The target is an antibiotic biosynthesis monooxygenase from Microvirga ossetica.

Target sequence: MYSAMALHVGLVQLGGASMAMAQDGPGKGYAQVPNGAISIVAEVRAKSGKEAELRDVTLPLVQLVRGDPKNLVYFLQENRETPGHFIFYEIFPTQADFEAHNAMPYVQEWFARLPALADGGVKVMRMEVLPGLGK

Starting nanobody, numbered sequentially along the chain: EVQLVESGGGVVQPGGSLRLSCAASGSGLYPEIMAWYRQAPGKQRELVALITRSLRIISADSVKGRFTISRVNAKDTVYLQMNSLRPEDTALYYCYMFGLRSGYFNEYWGQGTLVTVSS

Computed backbone of the complex, before any changes:
């Protein structure tokens, strides 16, 4: 019986201190990204005249993807100098988690909109998050 | 150029079986997701089954227990085993691939293979 460990966790408790020791300071989430996590840099560019529409159909992804418990980081970014030029910065723990993300209906539906709204496909670099010292 | 080549469609009686296959080919290809969609006359195209490279499967409720999707990653090939076929399974079945080609994610579609279930 997990009598003290998780439940409120009196017991391992030791564990409570461990989690506190791993906790980042305010505004930092570094400890939440495991070594070897997959990082995605993805780029999409609106067709001329479709900048606002692409933004409008893309923004809902932020809340949906962040609701995925496997998503560790998700930033949708628009180039300050070039409206309609977007960069996604994403982190998932594994390639399989990223594949499952891509299989979600809301991601598939977004990709289906792109031929009308964006030039070319989504350029993607799959990156490995390299460890810092200690983590 | 990316090509999706389907095969295995045909005419079959109710209760029968068919096995569809689709091979993806192209330089620099990394198929993340392969799937089968179908479109019956007068209907919208619908997902039948989807399989990720790590072999996670999603199937439409209407085919669960009857259709099995599988893939062989070394061949970039997806299969659909269709058992206990019914007249309502009559449709044009499309191979679908979502993946990287030379650093870009895109969707790719086959031309479709016809499945007809009739007595």
């Amino acid at each position: 019986m997990y009598s003290a460990m998780a439940l409120h966790v009196g017991l391992v408790q030791l564990g409570g201190a461990s989690m506190a020791m791993a906790q980042d300071g305010p505004g930092k989430g570094y400890a939440q990204v495991p070594n070897g996590a997959i990082s995605i840099v993805a780029e999409v560019r609106a067709k001329s005249g479709k900048e606002a529409e692409l933004r409008d159909v893309t923004l809902p992804l932020v809340q949906l993807v962040r609701g995925d418990p496997k998503n560790l980081v998700y930033f949708l970014q628009e180039n300050r100098e070039t409206p309609g030029h977007f960069i996604f910065y994403e982190i998932f723990p594994t390639q399989a988690d990223f594949e499952a993300h891509n299989a979600m209906p809301y991601v598939q539906e977004w990709f289906a909109r792109l031929p009308a709204l964006a030039d070319g496909g989504v350029k993607v670099m799959r990156m490995e998050v390299l460890p810092g010292l200690g983590k | 150029e990316v090509q999706l080549v389907e095969s295995g469609g045909g005419v079959v009686q109710p209760g029968g079986s068919l096995r569809l296959s689709c091979a993806a080919s192209g330089s620099g290809l990394y198929p993340e997701i392969m799937a089968w969609y179908r479109q019956a006359p007068g209907k919208q195209r619908e997902l039948v089954a989807l399989i990720t490279r790590s072999l996670r499967i999603i199937s439409a409720d209407s085919v669960k227990g009857r259709f099995t999707i599988s893939r062989v990653n070394a061949k970039d090939t997806v299969y659909l085993q269709m058992n206990s076929l019914r007249p309502e399974d009559t449709a044009l079945y499309y191979c679908y691939m979502f993946g990287l080609r030379s650093g870009y994610f895109n969707e790719y579609w086959g031309q479709g293979t016809l499945v007809t279930v009739s007595s």

Every structure and every effect on binding here is a computed prediction, not a measurement.

Is the I58K mutant a downgrade from the starting design?

Result: No, it is a predicted upgrade and becomes the baseline. In CDR2, Ile58 only grazes the target's Ala103. Lysine also brushes Met104 and Pro105, while the binder's Arg56 loses its packing against target Ala100. Such faint contacts do not explain the gain.

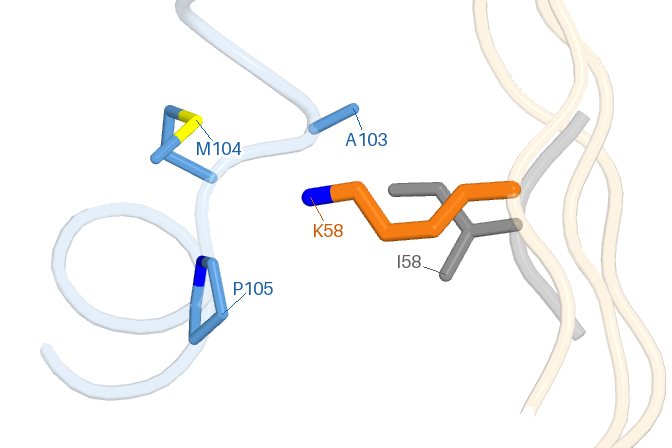
The I58K swap near target Ala103, Met104 and Pro105, with the old side chain gray, the new one orange and target residues blue. In every panel, a dashed line is a polar contact in that particular model; some don't hold up in repeat predictions, and the text doesn't count them.

Does binding go down with I33V/Y104W/N106Q?

Result: Yes, predicted binding falls sharply. In the baseline, CDR1's Ile33 rests on target Asn102 and Ala103, while in CDR3 Tyr104 lies against target Gly121 and Lys123, and Asn106 skims Gly121. The mutant has no reliable pose, and no single swap can be blamed.

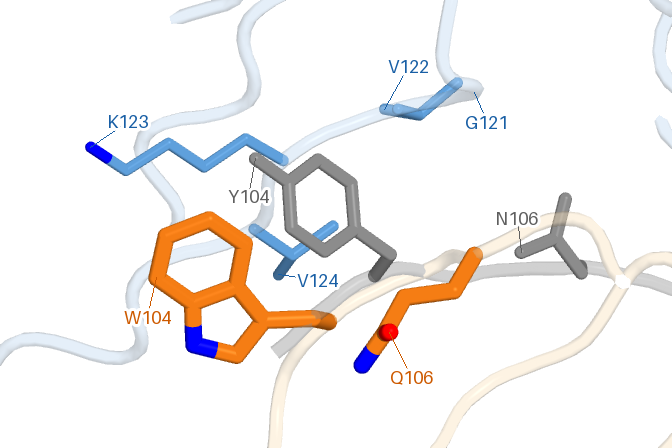
Y104W and N106Q beside target Gly121, Val122, Lys123 and Val124.

Should E107Q go into an affinity-maturation round?

Result: Yes, it greatly boosts predicted binding and joins the baseline. CDR3's Glu107 makes only slight contact with the target's helical Phe111 and Ala112. Glutamine settles against Phe111 and hydrogen-bonds to the backbone of target Gln108 and Ala112. This largely nonpolar patch probably accepts a neutral side chain more readily than a carboxylate, which is costly to strip of water.

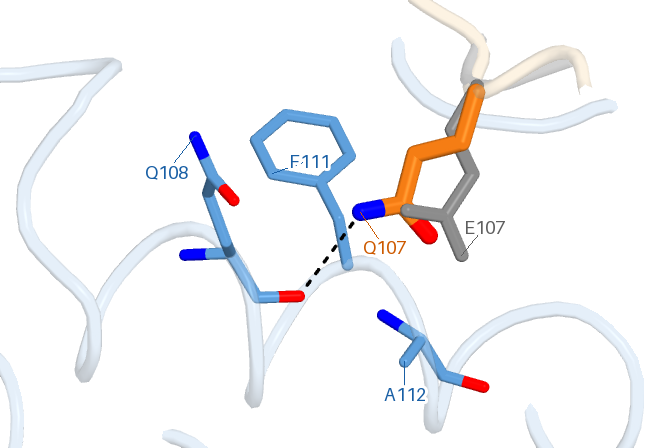
E107Q with target Gln108, Phe111 and Ala112.

Where does Y30R land relative to the baseline?

Result: On par in the prediction, so Tyr30 stays. This CDR1 tyrosine lies against the target's Arg126 and hydrogen-bonds to it. Arginine instead puts two positive charges close together. The lack of a clear penalty suggests that this contact contributes little.

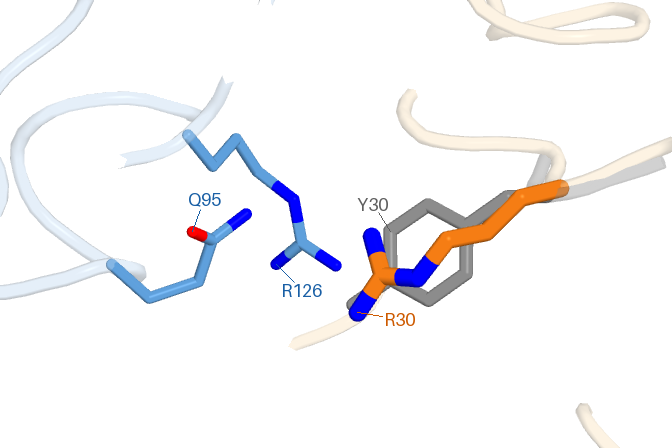
Y30R near target Gln95 and Arg126.

Does G28D make the binder less sticky toward the target?

Result: No, it is predicted to be about equally sticky, and Gly28 stays. Neither residue makes steady target contact from this CDR1 position. The binder's Glu32 loses a hydrogen bond to target Gln95 but also moves away from the like-charged Glu99, changes that may offset each other.

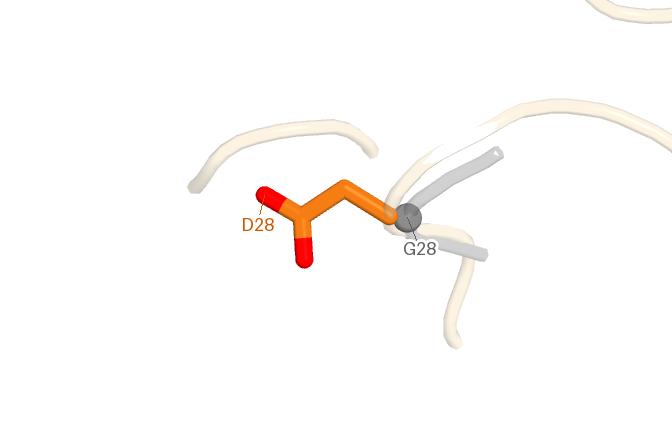
G28D, with no target residue close enough to be drawn.

With Y30G/Y96R/G103A, does the binder hold on any differently?

Result: Yes, its predicted hold is much weaker, and the baseline stands. Gly30 gives up the contact with target Arg126. In CDR3, Arg96 trades tyrosine's packing on target Gln108 for a hydrogen bond, and alanine loses Gly103's backbone hydrogen bond to the target strand at Val124. The binder's Thr52 and Gln107 also lose hydrogen bonds, though its Arg53 gains a salt bridge to target Glu99. Disrupted strand pairing is a plausible cause, but the swaps cannot be separated.

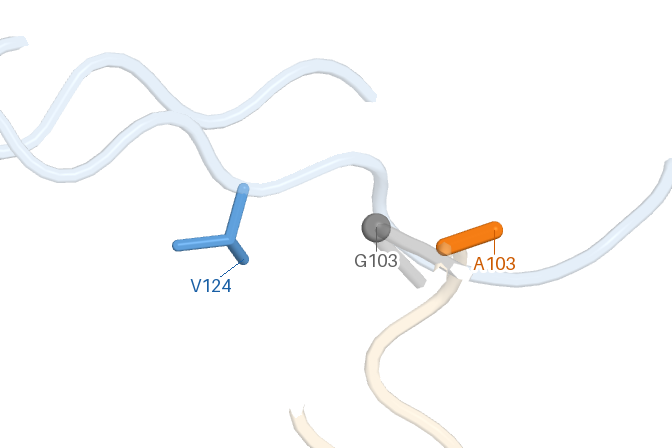
G103A beside target Val124.

Should I33Q be considered a downgrade?

Result: Yes, a large predicted downgrade, so Ile33 stays. Isoleucine packs against the target helix at Asn102 and Ala103, whereas the glutamine mutant finds no dependable pose. This spot likely needs a nonpolar side chain that fits snugly, and a flexible amide is a poor substitute.

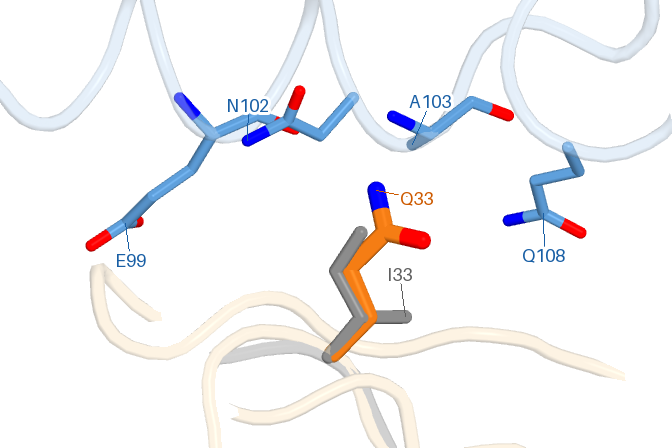
I33Q laid onto the baseline's pose, with target Glu99, Asn102, Ala103 and Gln108.

Does binding drop after R53S/L100I/F105Y?

Result: No, predicted binding rises, and all three swaps enter the baseline. In CDR2, Ser53 hydrogen-bonds to target Glu99, which arginine only grazed. In CDR3, Ile100 keeps leucine's contact with target Arg126 and adds Val124. Tyr105 preserves phenylalanine's packing on target Phe98, Phe111 and Val124 and its backbone bond to Val122, while adding a hydrogen bond to Asn102. Tyrosine seems suited to a hydrophobic pocket with a polar rim, though the credit belongs to the trio.

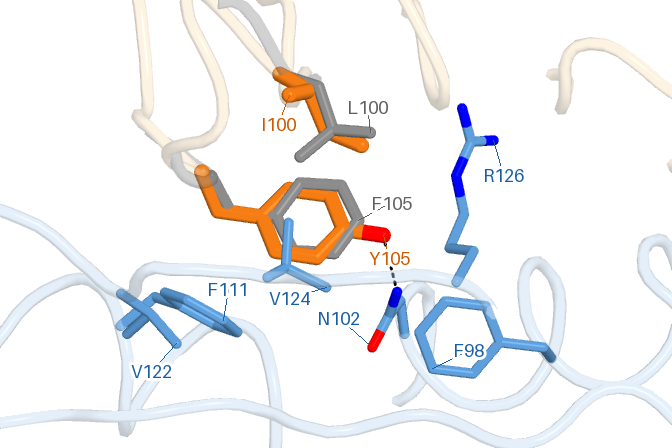
F105Y and L100I with target Phe98, Asn102, Phe111, Val122, Val124 and Arg126.

Does R56N belong in an affinity-maturation round?

Result: It is optional, since predicted binding hardly moves, and Arg56 is kept. This CDR2 arginine lies against target Ala96 and Asp97, forming a salt bridge with the latter. Asparagine merely brushes Ala96. The bridge appears dispensable, perhaps because water competes for both charges.

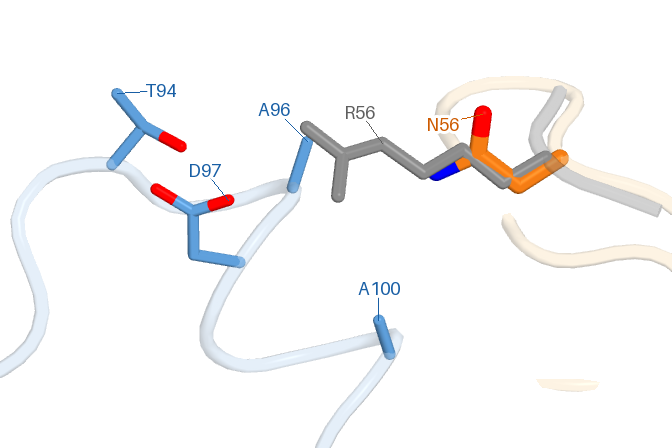
R56N near target Thr94, Ala96, Asp97 and Ala100.

Where does E32Y/S54M/I100N fall relative to the baseline?

Result: Far below it in the prediction, so the baseline stands. CDR1's Glu32 normally hydrogen-bonds to target Asn102, CDR2's Ser54 bonds to Glu99 through both backbone and side chain, and Ile100 covers Val124 and Arg126. The mutant yields no trustworthy pose. Added bulk at the first two positions or polarity at the third could be responsible.

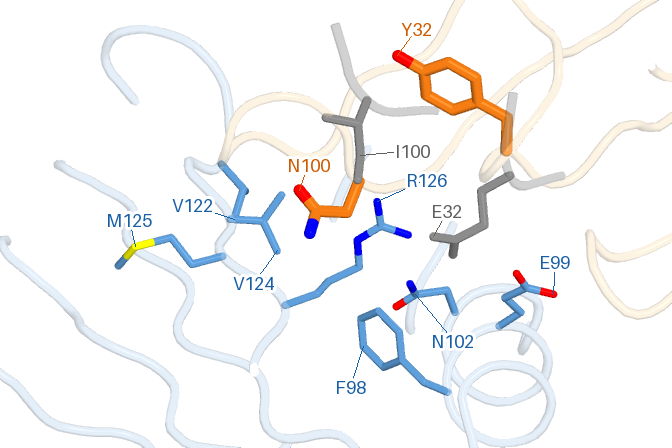
I100N and E32Y laid onto the baseline's pose, with target Phe98, Glu99, Asn102, Val122, Val124, Met125 and Arg126.

Does T52V make the binder less sticky?

Result: Yes, it is predicted to be much less sticky, so Thr52 stays. This CDR2 threonine packs against target Glu99 and hydrogen-bonds to it. Valine has nearly the same shape but no hydroxyl, and only skims Glu99 and Ala103. The binder's Tyr30 and Leu50 lose their packing too. The hydroxyl probably helps seat the binder on this helix.

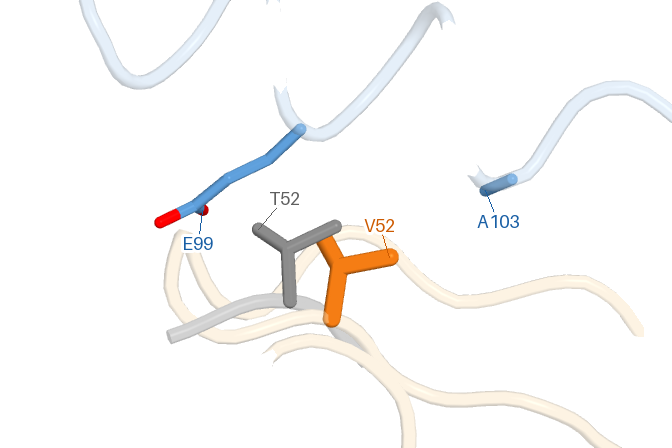
T52V with target Glu99 and Ala103.

Does E32Y/T52K/Q107W change the binder's hold?

Result: Yes, the modelled hold weakens greatly, and the mutant is set aside. The pose shifts, and Tyr32 lacks Glu32's contacts with target Glu99 and Asn102. Lys52 touches Glu99 without threonine's hydrogen bond. Trp107 packs on target Phe111 and Leu114 but drops glutamine's hydrogen bonds. The binder's Ser54 also loses its backbone bond to Glu99. Together, the three larger side chains may crowd the interface.

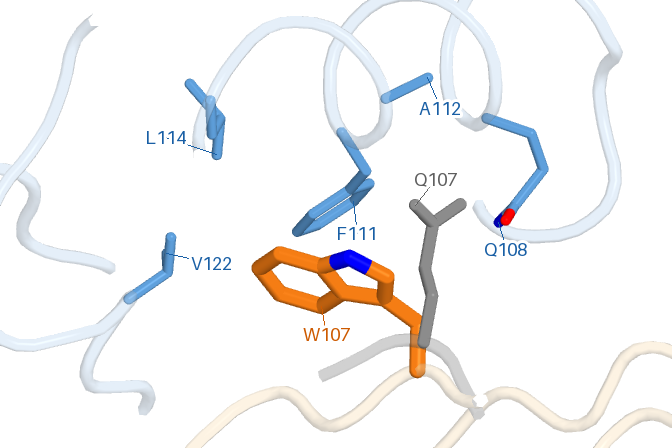
Q107W with target Gln108, Phe111, Ala112, Leu114 and Val122.

Is S53R/K58I/Q107M a downgrade?

Result: No, it is predicted to be a lateral move, and the baseline is unchanged. Arg53 loses serine's hydrogen bond to target Glu99, and Ile58 exchanges one faint contact for another. Met107 still packs on target Phe111 and Ala112 without glutamine's hydrogen bonds. Neutral packing may therefore matter more there than those bonds, although the other swaps could mask an effect.

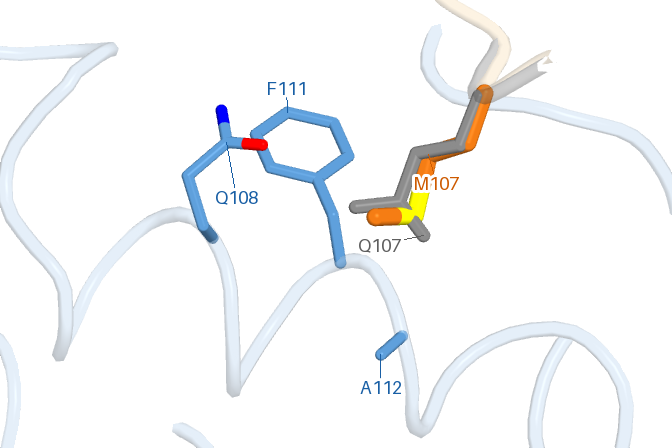
Q107M with target Gln108, Phe111 and Ala112.

Does binding decline with Y30I/R56G/Q107P?

Result: Yes, predicted binding drops steeply, and none of the swaps is kept. All three positions lose steady contact: 30 with target Glu99 and Arg126, 56 with Ala96 and Asp97, and 107 with Gln108, Phe111 and Ala112. The binder's Tyr105 also loses its bond to target Asn102. Since positions 30 and 56 each tolerate another swap, proline's effect on CDR3 is a likely suspect, though it is not tested alone.

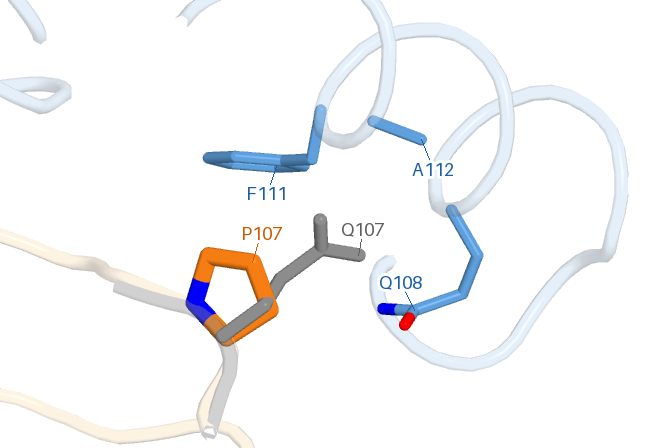
Q107P with target Gln108, Phe111 and Ala112.

Should K58M go into an affinity-maturation round?

Result: It is optional, as predicted binding is about the same, and Lys58 stays. Lysine grazes target Ala100 and Met104, while methionine grazes Ala103. A positive charge seems unnecessary at this peripheral position.

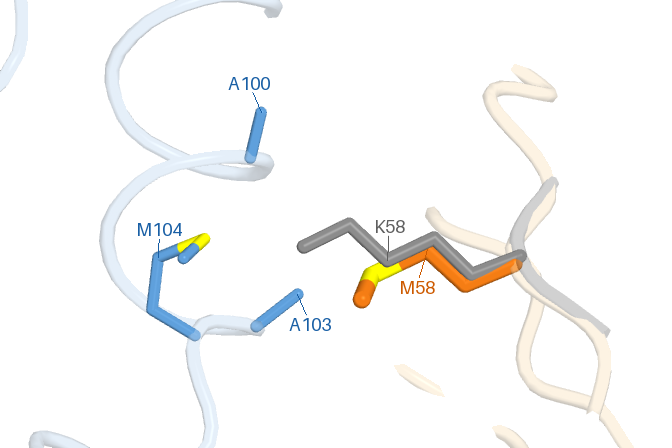
K58M near target Ala100, Ala103 and Met104.

The best design overall carries R53S/I58K/L100I/F105Y/E107Q. It has a confidently modelled interface and is predicted to bind far better than the start.

Final sequence: EVQLVESGGGVVQPGGSLRLSCAASGSGLYPEIMAWYRQAPGKQRELVALITSSLRIKSADSVKGRFTISRVNAKDTVYLQMNSLRPEDTALYYCYMFGIRSGYYNQYWGQGTLVTVSS

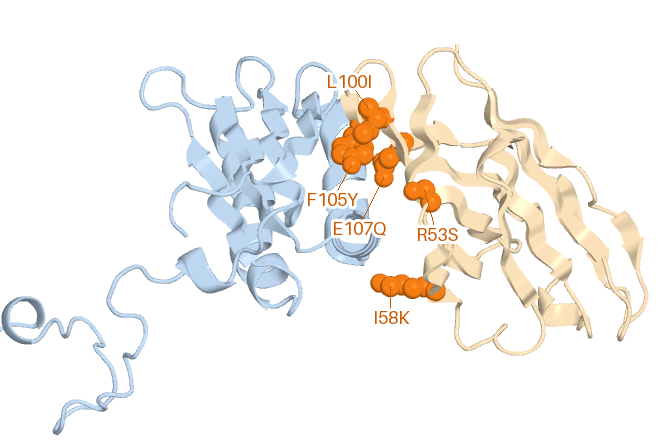
The final complex, with the target pale blue, the binder pale orange and side chains that differ from the start as orange spheres.

Against the target's helices, the predictions favor a hydroxyl at binder position 52 for Glu99, backed by serines at 53 and 54, and a nonpolar isoleucine at 33 over Asn102 and Ala103. They also favor a neutral, flexible side chain at 107 against Phe111 and Ala112, with glutamine the best supported.

Along the target's strand, the favored design pairs the backbones of binder Gly103 and Tyr105 with Val124 and Val122. It places an aliphatic residue at 100 and an aromatic ring at 105, the latter among target Phe98, Phe111 and Val124. Binder positions 28, 30, 56 and 58 each tolerate some change.

The predictions argue most clearly against glutamine at 33, valine at 52 and glutamate at 107. Bulky residues at 32, 52, 54 and 107, asparagine at 100, alanine at 103 and proline at 107 also warrant caution, though they are seen only in combination with other swaps.